# Side-chain swaps in a nanobody against ribosomal RNA small subunit methyltransferase G

The target was ribosomal RNA small subunit methyltransferase G from *Halarsenatibacter silvermanii*.

Target sequence: MIIALQEEFRLLKEGADLIGISLSRQNLENMISFLELLQRRNRRKNLIGTKGSQKIIIRHFLDCLAPLSLESIPSGGPVLDIGSGAGLPGFLWSLARPDIDFYLLDSRQSRIDFIRSSVNKLDIHNCFPIAERAEILGDDPDFREKFNFVTARAVARAGVVLEYALPLVRVSGQVGLYKGPNYREELKTAAGVAEKMGGSEIIVRKIDVPYLEEERYFLISKKVEKTPERFPRSVGVPEKRPL

Starting nanobody, numbered sequentially rather than by an antibody scheme: QVQLVESGGGPVEAGGSLRLSCAASGRTNNILAMAWFRQAPGKEREFLSVLLWGLGTTSIADSVKGRFTMSRDPAKITVYLQMNGLKPEDTAVYYCAATSGGPVRSLRSHGEYLDWGQGTQVTVSS

All structures and effects on binding described here were computed, so they are plausible estimates rather than measurements.

## L to I at position 52

The first step, L to I at position 52 in the nanobody's CDR2, ranked higher than the starting design. Leucine had rested against target F143, whereas isoleucine met both F143 and D142. Binder T57 also gained contact with D142, including a hydrogen bond to its backbone, and binder R27 formed a salt bridge with target D123. Branching nearer the backbone may have seated CDR2 more snugly. This design became the reference, the running best against which swaps were compared.

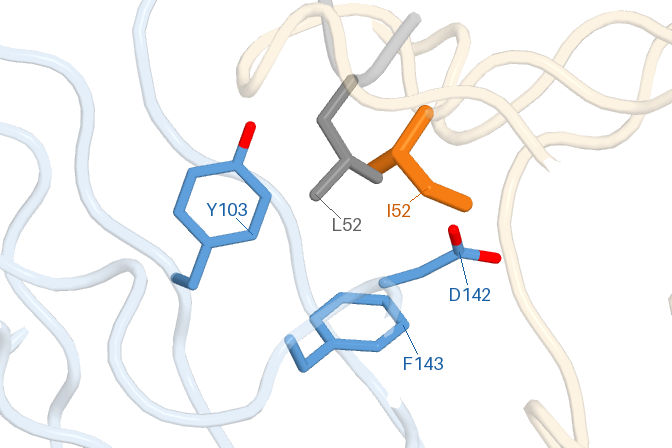
L to I at position 52, with the old side chain in gray, the new one in orange, and target Y103, D142 and F143 in blue. In every panel, a dashed line is a polar contact in that particular model; a bond that most other predictions lack is treated as absent in the text.

## R to E at position 105

Swapping R to E at position 105 in CDR3 was predicted to be tolerated, with no clear gain. The arginine's salt bridge to target E132 gave way to a glancing contact. Binder R27 lost its bridge to target D123, while binder V104 reached target D140. The E132 bridge thus seemed dispensable, and the reference stayed unchanged.

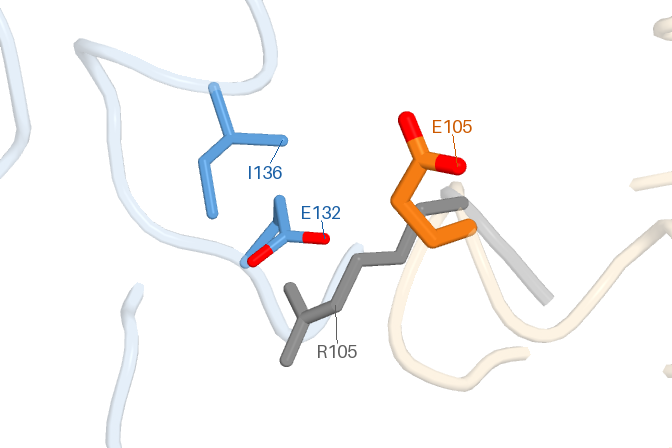
R to E at position 105, beside target E132 and I136.

## S to F at position 59

A large predicted loss followed S to F at position 59 in CDR2. Serine had hydrogen-bonded to target D142, which a bulky phenyl ring cannot do. The variant could not be placed reliably on the target, so the structural cause remained uncertain. Serine was kept.

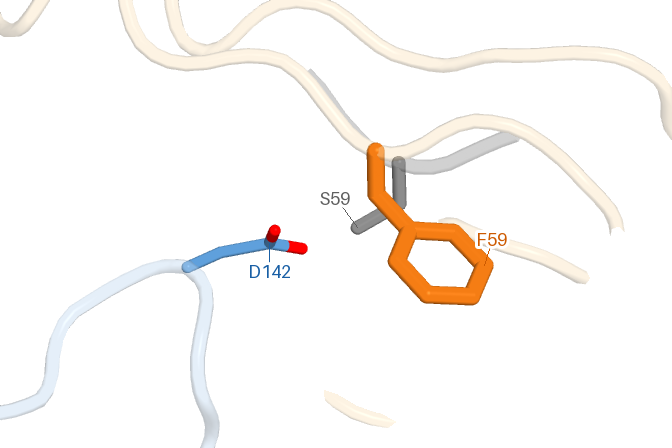
S to F at position 59, with target D142.

## N to G at position 29 and R to E at position 105

Together, N to G at position 29 in CDR1 and R to E at position 105 were computed to be favorable. Asparagine had hydrogen-bonded to target D123 and lain against H125, whereas glycine only grazed H125 and F128. At position 105, the salt bridge to target E132 became a close approach of like charges.

These contacts did not explain the gain. Since the swap at 105 had been neutral alone, the glycine was the likelier contributor, perhaps by freeing the CDR1 backbone, although a joint effect was possible. Both swaps entered the reference.

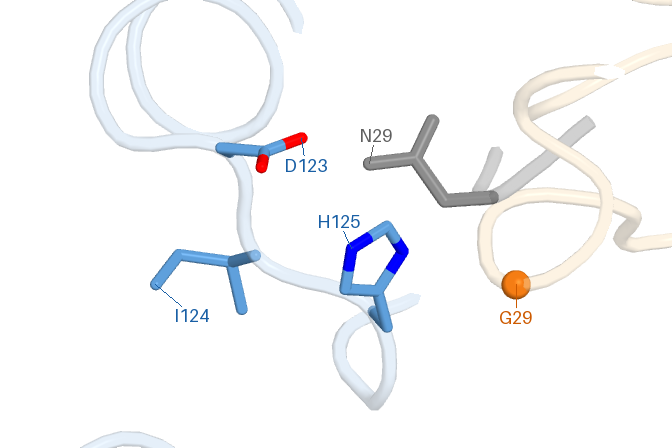
N to G at position 29, near target D123, I124 and H125.

## G to I at position 54

The design with G to I at position 54 in CDR2 ranked far lower and was dropped. Glycine had made only slight contact with target D101 and Y103; isoleucine pressed against both and against F128. Binder N30 gained a hydrogen bond to target H125, and binder P103 settled against target A131. The added contact may have been outweighed by covering the D101 carboxylate with a side chain that offered no polar partner.

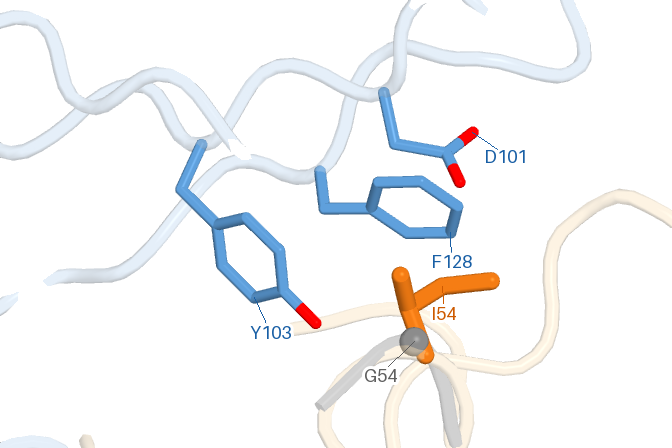
G to I at position 54, with target D101, Y103 and F128.

## V to I at position 104

The ranking hardly moved with V to I at position 104 in CDR3. Both residues lay against target E132, L137 and F143. Isoleucine added target I130 but lost the main-chain hydrogen bond with A131, and binder E105 no longer sat close to target E132. These changes may have offset one another, and valine stayed.

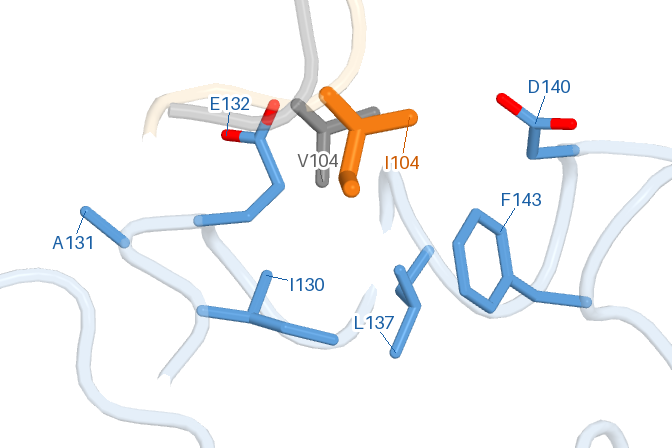
V to I at position 104, among target I130, A131, E132, L137, D140 and F143.

## G to R at position 54

G to R at position 54 was predicted to be advantageous. Where glycine had scarcely reached the target, arginine lay along D101 and F128, formed a salt bridge with D101 and hydrogen-bonded to the H125 backbone. Binder N30 gained a hydrogen bond to the backbone of target I124, while binder L55 lost contact with target F147. Unlike isoleucine, arginine could both fill the space and pair with the acid, which probably explained the difference. The swap was carried forward.

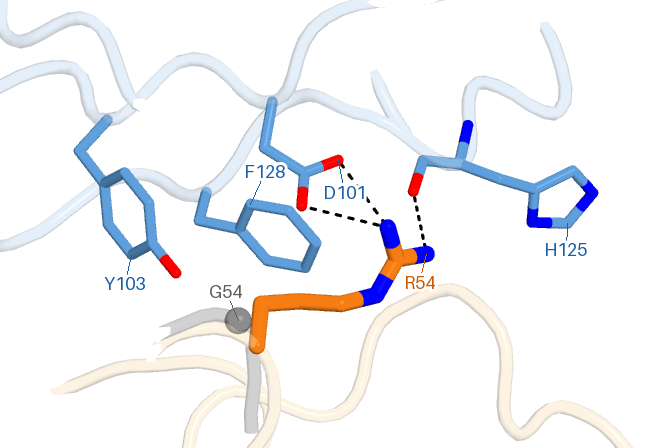
G to R at position 54, with target D101, Y103, H125 and F128.

## G to M at position 102

In CDR3, G to M at position 102 was computed to be strongly unfavorable. Glycine had skimmed target R116, I130 and A131. Methionine kept only a faint contact with R116, and binder V104 lost its packing against target E132. The long side chain may have displaced the loop without finding a pocket, and it was not adopted.

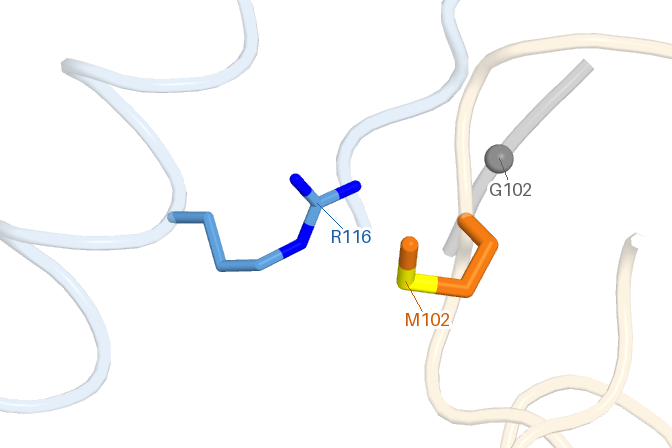
G to M at position 102, near target R116.

## P to H at position 103

P to H at position 103 of the binder ranked about level with the reference, which was retained. Proline had only brushed target A131 and E132. Histidine leaned on A131 and hydrogen-bonded to its backbone, and binder G102 gained a main-chain hydrogen bond with the same residue. The contacts did not show why these additions brought no advantage.

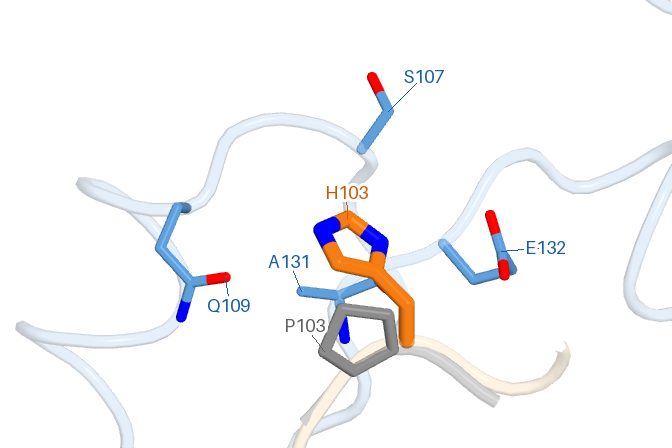
P to H at binder position 103, with target S107, Q109, A131 and E132.

## P to N at position 103

The next step, P to N at position 103, gave a large predicted gain. In place of proline's light contacts, asparagine hydrogen-bonded to the backbone of target A131 and rested against E132. Binder V104 reached target I136, and binder N30 gained a hydrogen bond to target H125. Histidine had also bonded to A131, so that bond alone seemed insufficient; the smaller amide may have let the loop fit better. This design became the reference.

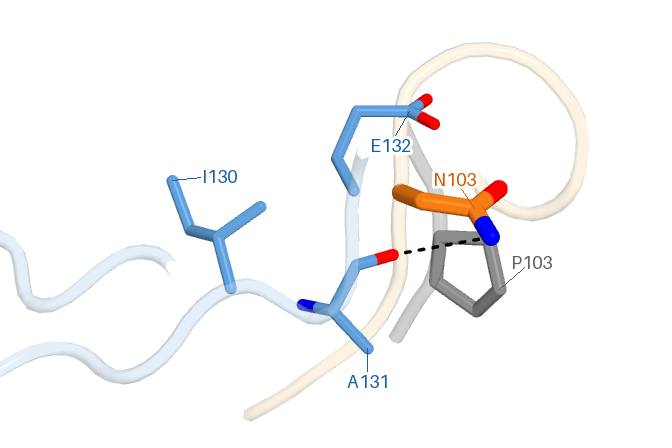
P to N at binder position 103, with target I130, A131 and E132.

## N to Y at position 30

With N to Y at position 30 in CDR1, the design ranked lower. Asparagine had hydrogen-bonded to target H125 and the backbone of I124. Tyrosine exchanged these bonds for one to D123 and for packing against V119, N120 and H125. The compact amide apparently suited this target loop better than a broad ring, and it was kept.

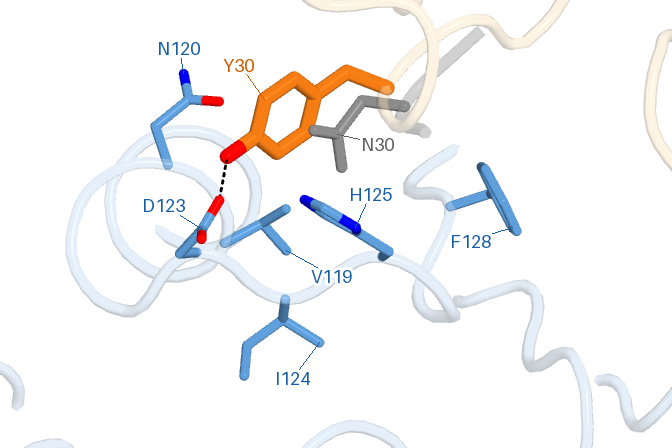
N to Y at position 30, with target V119, N120, D123, I124, H125 and F128.

## R to E at position 54

R to E at position 54 was predicted to be severely damaging. Glutamate still lay against target D101 and F128, but it set a negative charge beside D101 in place of the salt bridge and lost the bond to the H125 backbone. Binder N30 also lost its bond to target I124, although binder L55 gained contact with target K146. With the packing partners at position 54 preserved, charge was the likely cause. Arginine remained.

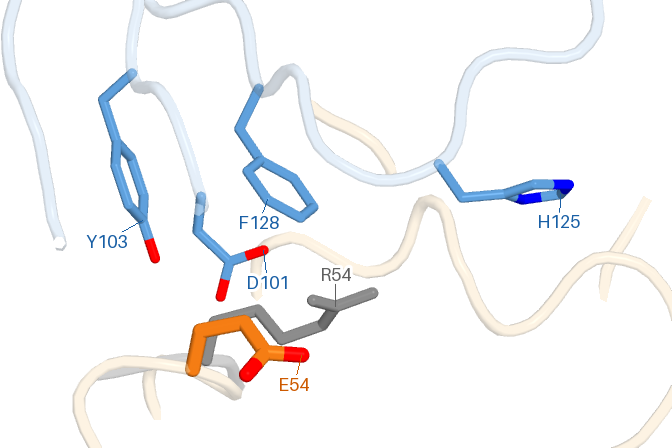
R to E at position 54, with target D101, Y103, H125 and F128.

## I to M at position 52

Swapping I to M at position 52 produced a large predicted loss, so isoleucine stayed. Like the original leucine, methionine met target F143 but not D142. In CDR3, N103 lost its hydrogen bond to target A131, and V104 lost both its backbone bond to target E132 and its contact with I136. Isoleucine's shape therefore seemed to help position CDR3 as well as CDR2.

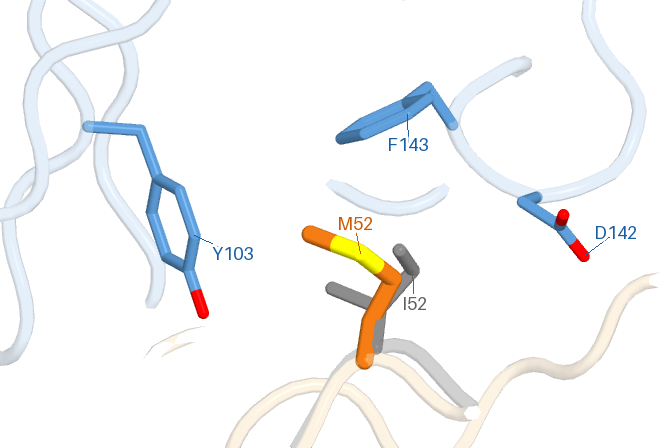
I to M at position 52, with target Y103, D142 and F143.

## G to P at position 102

G to P at position 102 ranked far lower and was discarded. Proline made firmer contacts than glycine had, with a backbone hydrogen bond to target R116 and packing against I130, and binder L107 reached target F143. However, binder N103 lost its bond to target A131 and its packing against E132, and binder N30 lost its bond to target H125. The rigid ring may have forced CDR3 into a less suitable shape.

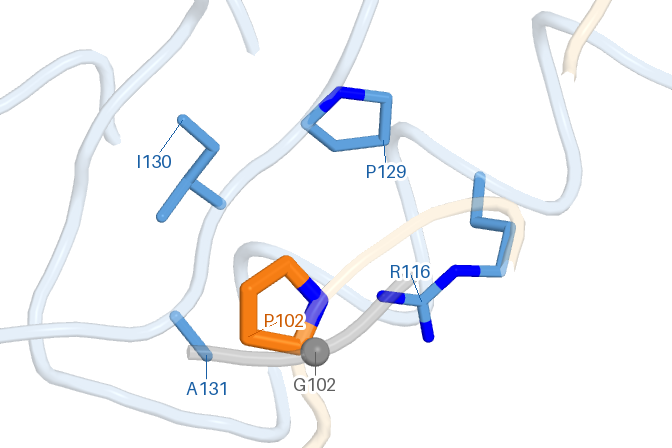
G to P at position 102, with target R116, P129, I130 and A131.

## G to A at position 102

The swap of G to A at position 102 was computed to be highly unfavorable. Alanine kept glycine's light contacts and also grazed target P129, but binder N103, V104 and N30 lost interactions with target E132, I136 and I124, respectively. Since methionine, proline and alanine had all ranked far lower, the loop probably needed a backbone conformation or a close fit that glycine allowed. Glycine was retained.

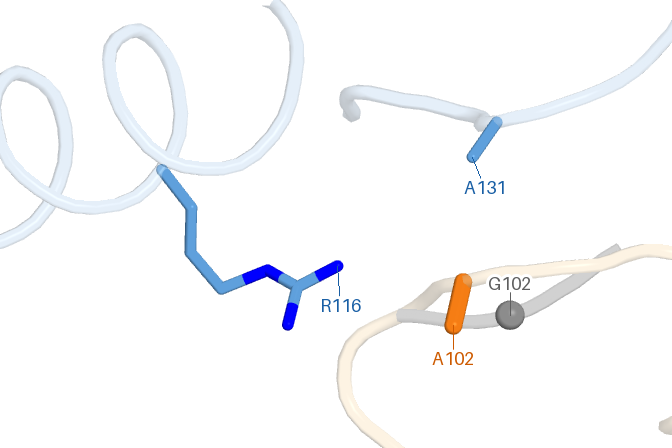
G to A at position 102, near target R116 and A131.

## R to W at position 54

A large predicted loss came with R to W at position 54, and the reference stood. No dependable model of the complex emerged, so the new contacts were unknown. Tryptophan could not have reproduced arginine's salt bridge with target D101, and its rigid ring may have been hard to accommodate.

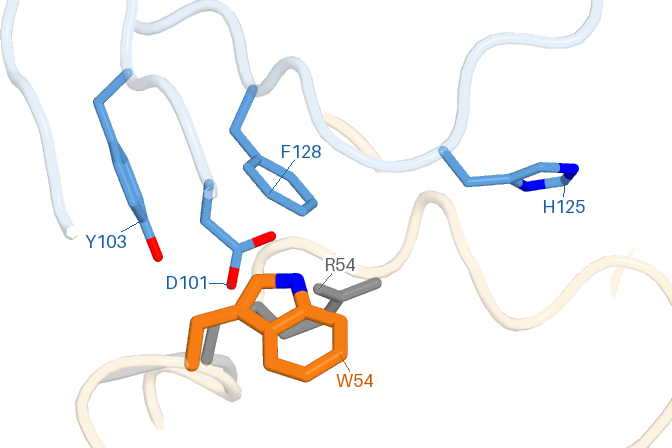
R to W at position 54, with target D101, Y103, H125 and F128.

## The resulting design and the target's preferences

The best design combined N to G at position 29, L to I at position 52, G to R at position 54, P to N at position 103 and R to E at position 105. It ranked far higher than the starting nanobody, and its interface was predicted with confidence.

Final sequence: QVQLVESGGGPVEAGGSLRLSCAASGRTGNILAMAWFRQAPGKEREFLSVLIWRLGTTSIADSVKGRFTMSRDPAKITVYLQMNGLKPEDTAVYYCAATSGGNVESLRSHGEYLDWGQGTQVTVSS

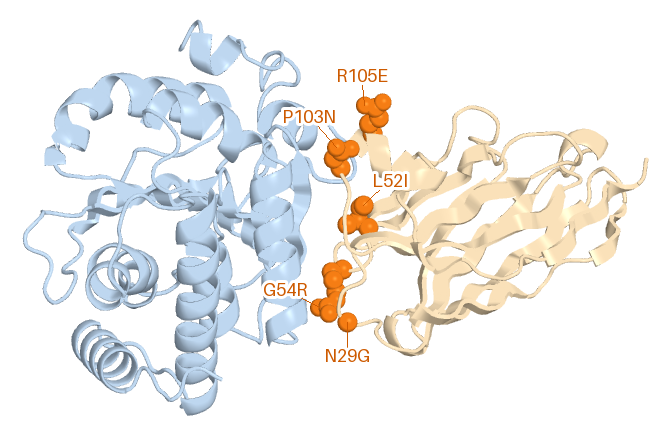
The final complex, with the target in pale blue, the binder in pale orange and the side chains that differ from the start as orange spheres.

The predictions favored a binder that met the target's acidic residues and backbone with charged or polar partners, and its aromatic residues with aliphatic ones. In CDR2, this meant arginine at 54 for target D101 and F128, isoleucine at 52 against D142 and F143, and a small hydroxyl at 59 for D142. Compact amides were preferred at 30, facing target I124 and H125, and at 103, facing A131 and E132. Position 102 called for glycine, while 104 accepted valine or isoleucine. Glycine at 29 probably helped, and a positive charge at 105 appeared unnecessary.

Several untested binder positions also carried the modelled interface. R27 paired with target D123 and R108 with target D140 and D142, while binder T57 and T58 hydrogen-bonded to D142, and binder L32 and L55 covered target Y103.

The predictions disfavored hydrophobic or acidic side chains at 54, methionine at 52, the aromatic rings tried at 30 and 59, and every tested replacement of glycine at 102. Extra contact alone was a poor guide, especially when it left a target charge unpaired or cost neighboring residues their hydrogen bonds.